# Side-chain preferences at the binding site of a molybdopterin converting factor subunit

A phenylalanine just ahead of the C-terminal tail marked the binding site on the target, the small subunit of molybdopterin converting factor from Marinicella. Its ring lay among other aromatic side chains, bordered by charged residues and loops. All structures and binding effects described here were computed, and none is an experimental finding.

Target sequence: MKITIEFYGKLKAEFSEHPIEWQSDAVTVNDIYHQLCKQHQKQPNTQVIKPIINDSFCDWQQVVNDGDVIGFFPPASGG

Starting binder, a helical minibinder of 68 residues: MRVSEAEAEFRRLLEGAAEVRDAEEYVEFIRRHFGGEVELFERILRKYRRENPEFREKVERLERLFRR

Modelled complex:
Amino acid sequence: MKITIEFYGKLKAEFSEHPIEWQSDAVTVNDIYHQLCKQHQKQPNTQVIKPIINDSFCDWQQVVNDGDVIGFFPPASGG
Amino acid sequence: MRVSEAEAEFRRLLEGAAEVRDAEEYVEFIRRHFGGEVELFERILRKYRRENPEFREKVERLERLFRR
Repeated sequence: MKITIEFYGKLKAEFSEHPIEWQSDAVTVNDIYHQLCKQHQKQPNTQVIKPIINDSFCDWQQVVNDGDVIGFFPPASGG
Repeated sequence: MRVSEAEAEFRRLLEGAAEVRDAEEYVEFIRRHFGGEVELFERILRKYRRENPEFREKVERLERLFRR
């Protein structure tokens, strides 16, 4: 399975400024996120970060298919 | 299964953005609430409009503020 990963906001500096091509046999967005966190030595934070699939917010258990674009969006810092 | 939490937060954001009166306020709203990811917000908004016809007028109004 081959997908595209996009990090938004402050996650760009922590992970990647540019889309990543990711190849994995993972099933869900949650699985993908944990793989990325492991590669980048980051602690997962699913309570704060919101997942996106193909320009739609989704659940962490969203099933991922070949060619999907998965995004990770942090909430904006509140005031 | 729990799409409602993330979608509900997005829906609230859309409702707040619909009350914005000009392009400058709109950009600042996205800056504060969407991390300045204006292009991402626009793509999500466009897709949401297609999937949720009841939001069509709100989305079209916002798109006009964007495009000028």

Each mutant was made from, and compared with, the best design at that point, called the parent.

## The aromatic surface and the tail

With L40A and I44V on the binder, predicted affinity fell far below the parent's. In the third helix, L40 had packed against target Y8, I52 and F73, and I44 against target D55 and F57. The mutant could not be placed reliably, perhaps because the shorter side chains left this surface underfilled.

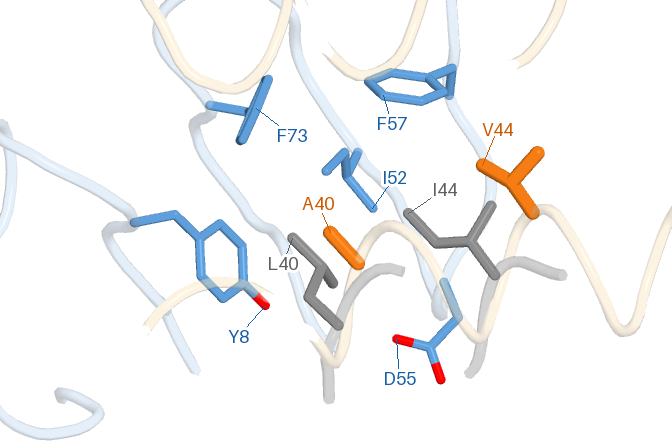
L40A and I44V overlaid on the parent's pose near target Y8, I52, F57 and F73, with old side chains gray, new ones orange and target residues blue. Here and below, any dashes link polar atoms that lie close in one sampled model; a bond that most other predictions lack is treated as absent in the text.

The R32N/F34L mutant looked like a worse binder in the model. In the second helix, R32 had only grazed target A76, whereas F34 had rested on target F57 and F73. No dependable pose emerged. Branched leucine may have fitted that surface poorly, although neither change was tested alone.

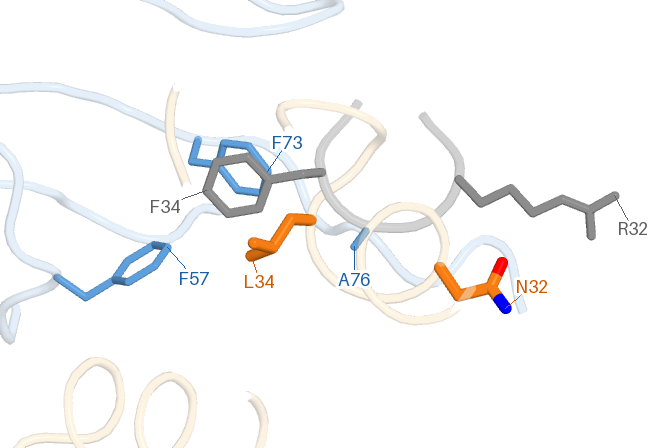
F34L and R32N beside target F57, F73 and A76.

Together, L14V and G35N were predicted to make the binder hold more tightly. Position 14 had no lasting target contact before or after. In the loop following the second helix, G35 had scarcely reached target F73, but asparagine packed against it and hydrogen-bonded to the backbone of target P74 and P75. Binder E37 also gained contact with F73. An amide can donate hydrogen bonds to exposed carbonyls, making G35N the likelier contributor. This mutant became the parent.

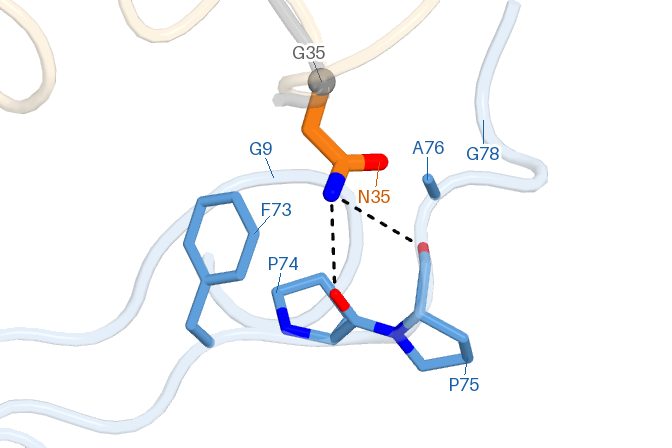
G35N beside target F73, P74 and P75.

## The loop around target F57

For A6P with K47R, the computed outcome was a loss. In the first helix, proline kept alanine's contact with target F57 and added target K50. In the third, arginine retained lysine's hydrogen bond to the backbone of target N54, but exchanged packing on target D55 and a hydrogen bond to S56 for packing on S56. Its broader tip may have suited this loop less well.

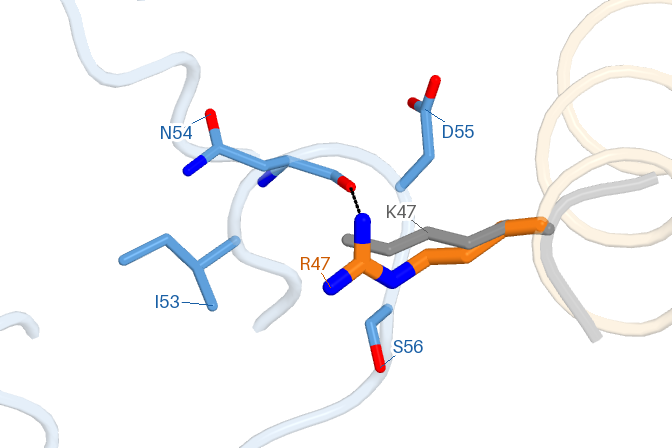
K47R beside target N54, D55 and S56.

Relative to the parent, A6P with I44L seemed to disfavor the modelled complex. Position 6 still met target F57, and position 44 still met target D55 and F57. Binder K47 gained packing on target S56, while binder R43 lost its hydrogen bond to target Y8. These small differences did not clearly explain the result.

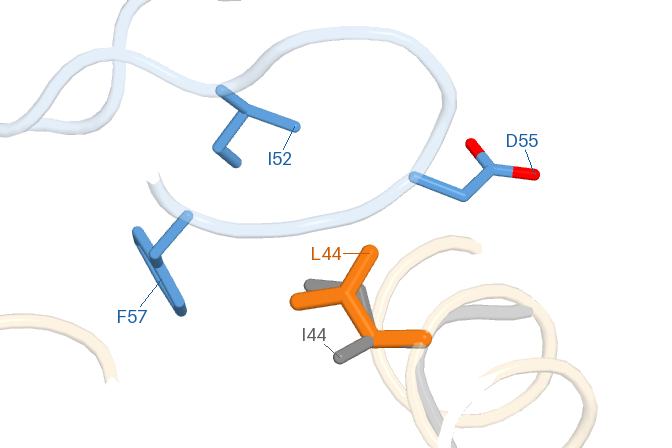
I44L beside target I52, D55 and F57.

With F34M, I44L and F66L, predicted affinity rose. Methionine kept the contact with target F73 but gave up F57, L44 preserved isoleucine's contacts, and position 66, in the fourth helix, stayed off the interface. Binder A6 gained target C58 and K47 gained packing on target S56. Binder R43 again lost its bond to target Y8, which was evidently dispensable. Flexible methionine may have eased the packing, but no change could be credited alone. All three were carried forward.

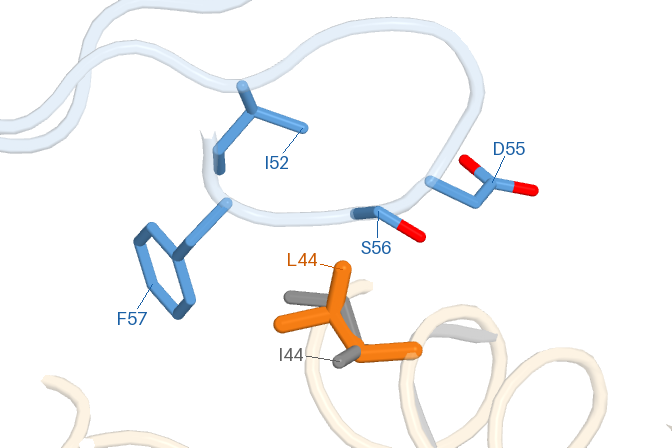
I44L beside target D55, S56 and F57.

The S4T/K47R/Y48H mutant looked like a far worse binder in the prediction. Position 4 lost a marginal contact with target D59, and neither residue at 48 engaged the target. Arginine at 47 again lacked the hydrogen bond to target S56. Binder R43 regained its bond to target Y8 and L44 reached S56, so the contacts hardly accounted for so large a decline.

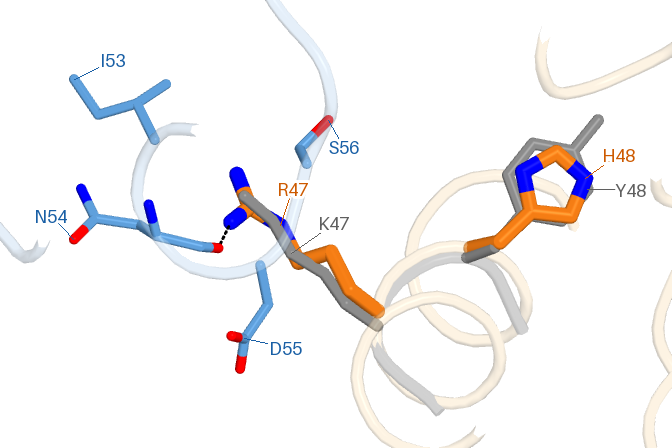
K47R and Y48H near target N54, D55 and S56.

## The charged rim and the adjoining core

E37Y and K47R were expected to make the binder hold much less tightly. From its loop, E37 had packed on target Y8, hydrogen-bonded to the backbone of target G9 and formed a salt bridge with target K12. Uncharged tyrosine could not replace that bridge, and K47R again altered the residue facing target N54 to S56. The pose was left unresolved.

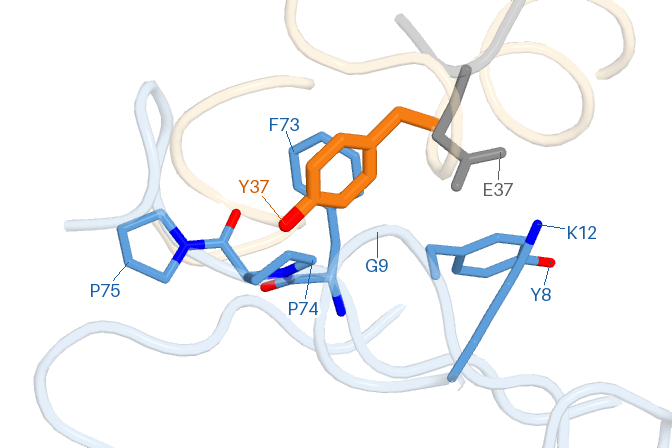
E37Y overlaid on the parent's pose near target Y8, G9 and K12.

The computed outcome for A6P, E37D and L40Y was a large loss. Aspartate kept the links to target G9 and K12 but no longer packed on Y8. Tyrosine retained leucine's partners and added packing and a backbone hydrogen bond at target D55. However, the binder shifted: P6 only brushed target F57, E9 lost its salt bridge to target K50, F10 left target F57, and N35 stopped packing on target F73. The larger ring at 40 may have displaced the binder.

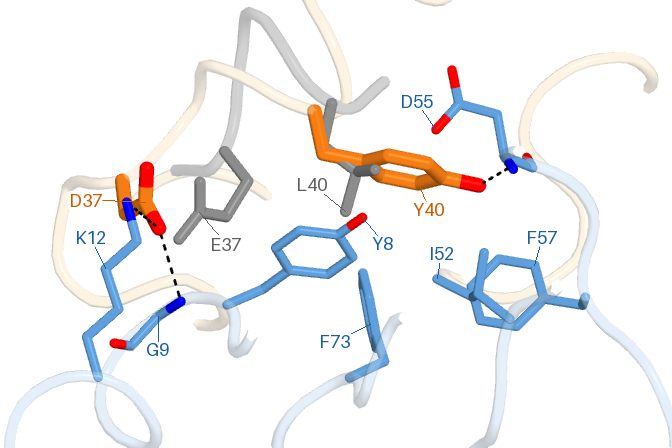
L40Y and E37D near target Y8, G9, K12, I52, D55 and F73.

F10Y with L44A seemed to strongly disfavor complex formation in the model. Binder F10, in the first helix, and L44 had both lain against target F57, with L44 also meeting D55. No trustworthy pose was found. Alanine probably left a gap, and the added hydroxyl may have been awkward in a nonpolar contact.

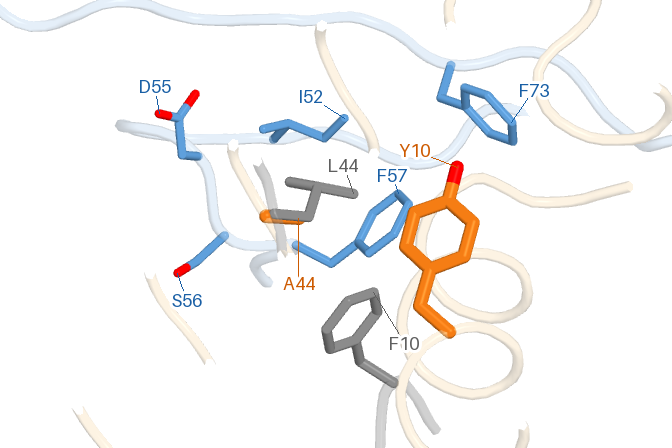
L44A and F10Y overlaid on the parent's pose near target D55 and F57.

## The tail backbone and the salt bridges

With M34Y and N35S, predicted affinity dropped sharply. Tyrosine kept target F73, packed on P75 and A76, and hydrogen-bonded to the tail backbone from P74 to A76. Serine made no stable contact, whereas N35 had packed on F73 and bonded to the backbone of target P74, P75 and S77. The binder moved, gaining contacts through H33, F41 and K47, but A6 left target F57 and C58, and E9 lost target K50. New bonds at the tail apparently did not repay these losses.

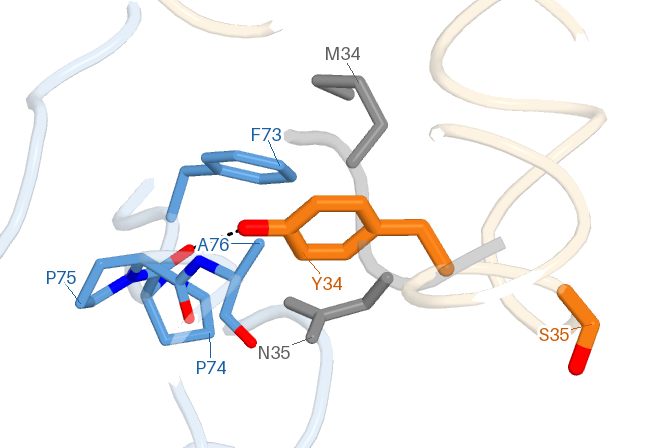
M34Y and N35S near target F73, P74, P75 and A76, with the parent overlaid on the new pose.

The E9R/N35H/L40Y mutant looked like a much poorer binder computationally. Arginine put a positive charge where E9 had paired with target K50, histidine replaced the amide bonded to the tail, and tyrosine enlarged the side chain facing target Y8, I52 and F73. With no reliable pose, these effects could not be separated.

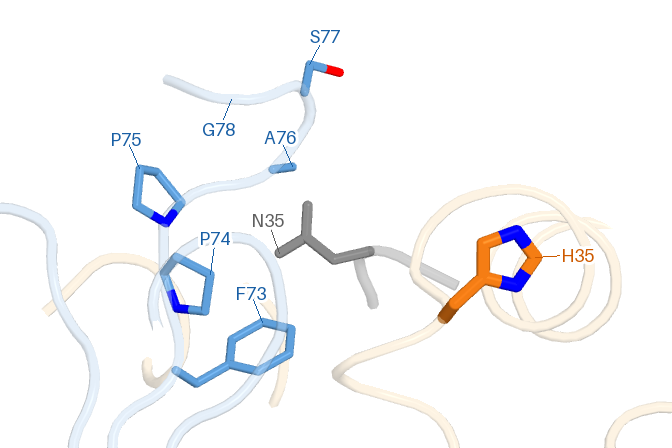
N35H overlaid on the parent's pose near target F73, P74, P75 and S77.

N35F, R43N and K47R were predicted to loosen the binder's hold greatly. A phenylalanine side chain could not reproduce N35's hydrogen bonds to the tail, and neutral asparagine could not form the salt bridges from R43, in the third helix, to target E6 and D55. K47R again disturbed a partner of target S56. The binder's placement was uncertain.

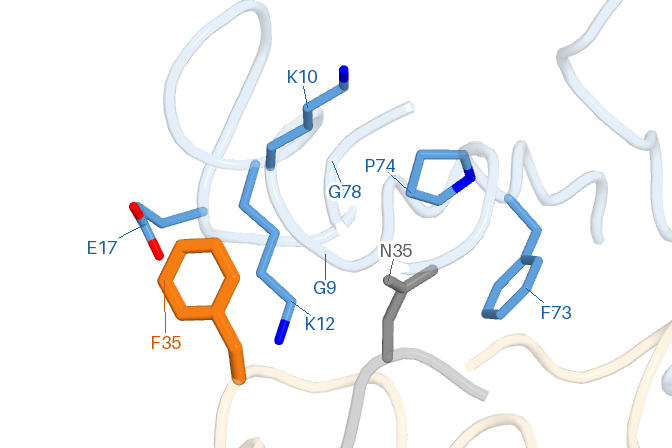
N35F overlaid on the parent's pose near target K12, F73, P74 and G78.

For E9K, N35Q and R43I, the modelled outcome was a heavy loss. The changes reversed the charge facing target K50 and removed the one facing target E6 and D55. Glutamine preserved the amide at 35, but its extra length may have misplaced it against the tail. No firm pose was available to check this.

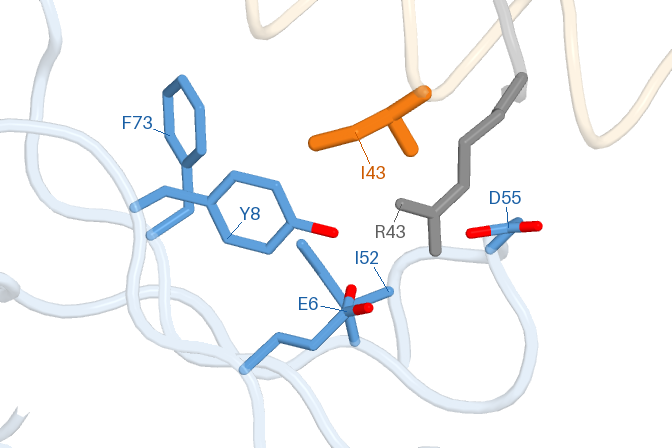
R43I beside target E6, Y8 and D55.

## The margins of the site

Against the parent, S4A with E37G seemed to greatly disfavor the predicted complex, and the pose was indeterminate. Binder S4 had only skimmed target D59, whereas E37 had engaged target Y8, G9 and K12. Removal of the glutamate side chain was therefore the more plausible cause.

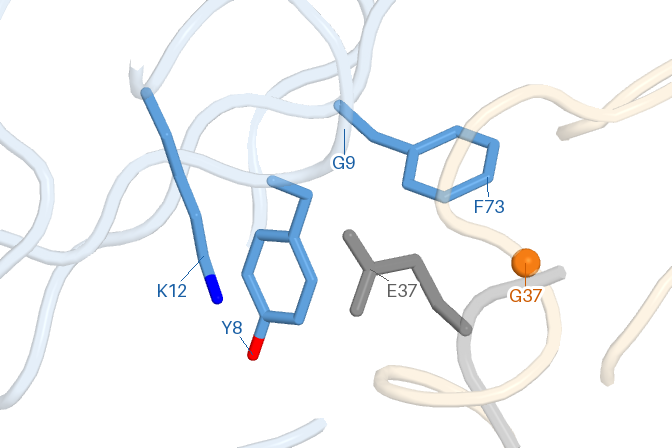
E37G beside target Y8, G9 and K12.

With F10V and E51Q, computed affinity decreased steeply, and the binder could not be positioned with confidence. E51, in the third helix, had hardly reached target S56, while F10 had packed on target F57. Valine was probably too small to replace that ring.

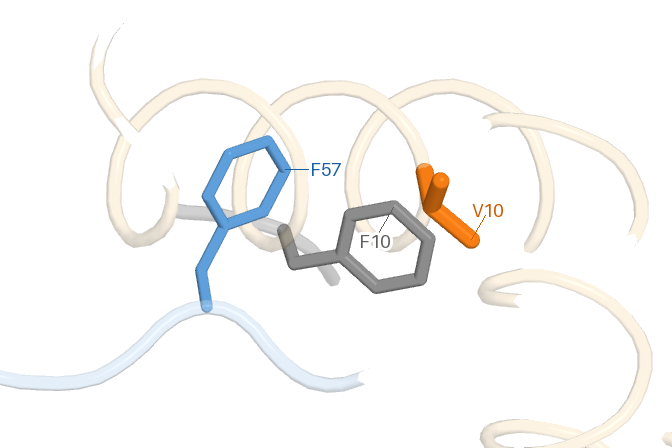
F10V overlaid on the parent's pose near target F57.

The A6P/R56A mutant looked like a better binder in the model and was retained. Proline kept alanine's packing on target F57 and C58 and extended it to D59. Position 56, in the binder's fourth helix, made no persistent contact in either form. Proline is often tolerated near the start of a helix, but its earlier appearances in weaker mutants suggested that any benefit depended on context or came from R56A.

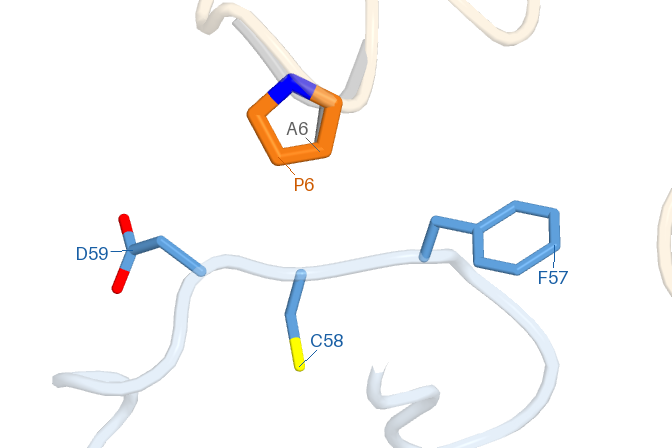
A6P beside target F57, C58 and D59.

## What the site asked of a binder

This last mutant was the best overall, carrying A6P, L14V, F34M, G35N, I44L, R56A and F66L. It had a confidently modelled interface and was predicted to bind far better than the starting design.

Final sequence: MRVSEPEAEFRRLVEGAAEVRDAEEYVEFIRRHMNGEVELFERLLRKYRRENPEFAEKVERLERLLRR

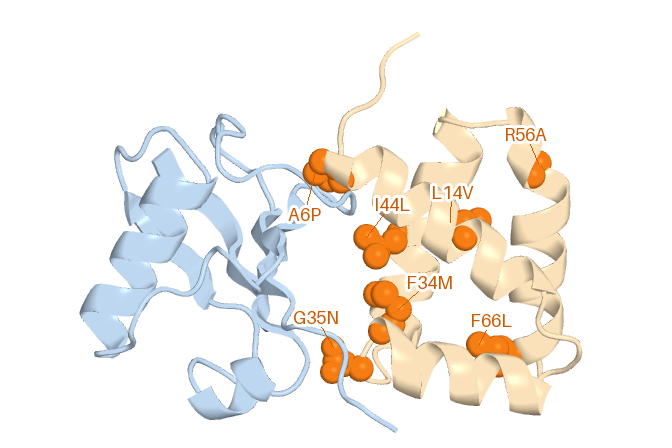
The final complex, with the target pale blue, the binder pale orange and side chains that differ from the start as orange spheres.

Because changes always came in groups, the preferences of single positions remained inferences. The predictions favored a nonpolar core on the binder: leucine at 40 against target Y8, I52 and F73, methionine at 34 on F73, and phenylalanine at 10, leucine at 44 and a compact residue at 6 around F57. They favored asparagine at 35 to bond with the tail backbone. At the rim, they favored glutamates at 9 and 37 opposite target K50 and K12, arginine at 43 opposite target E6 and D55, and lysine at 47 along target N54 to S56.

The predictions weighed against shrinking the side chains at 10, 40 or 44, placing tyrosine at 10, 34 or 40, replacing N35, shortening E37, substituting arginine at 47, and removing or reversing the paired charges. Added contacts were no assurance of stronger predicted binding when the binder shifted and gave up others.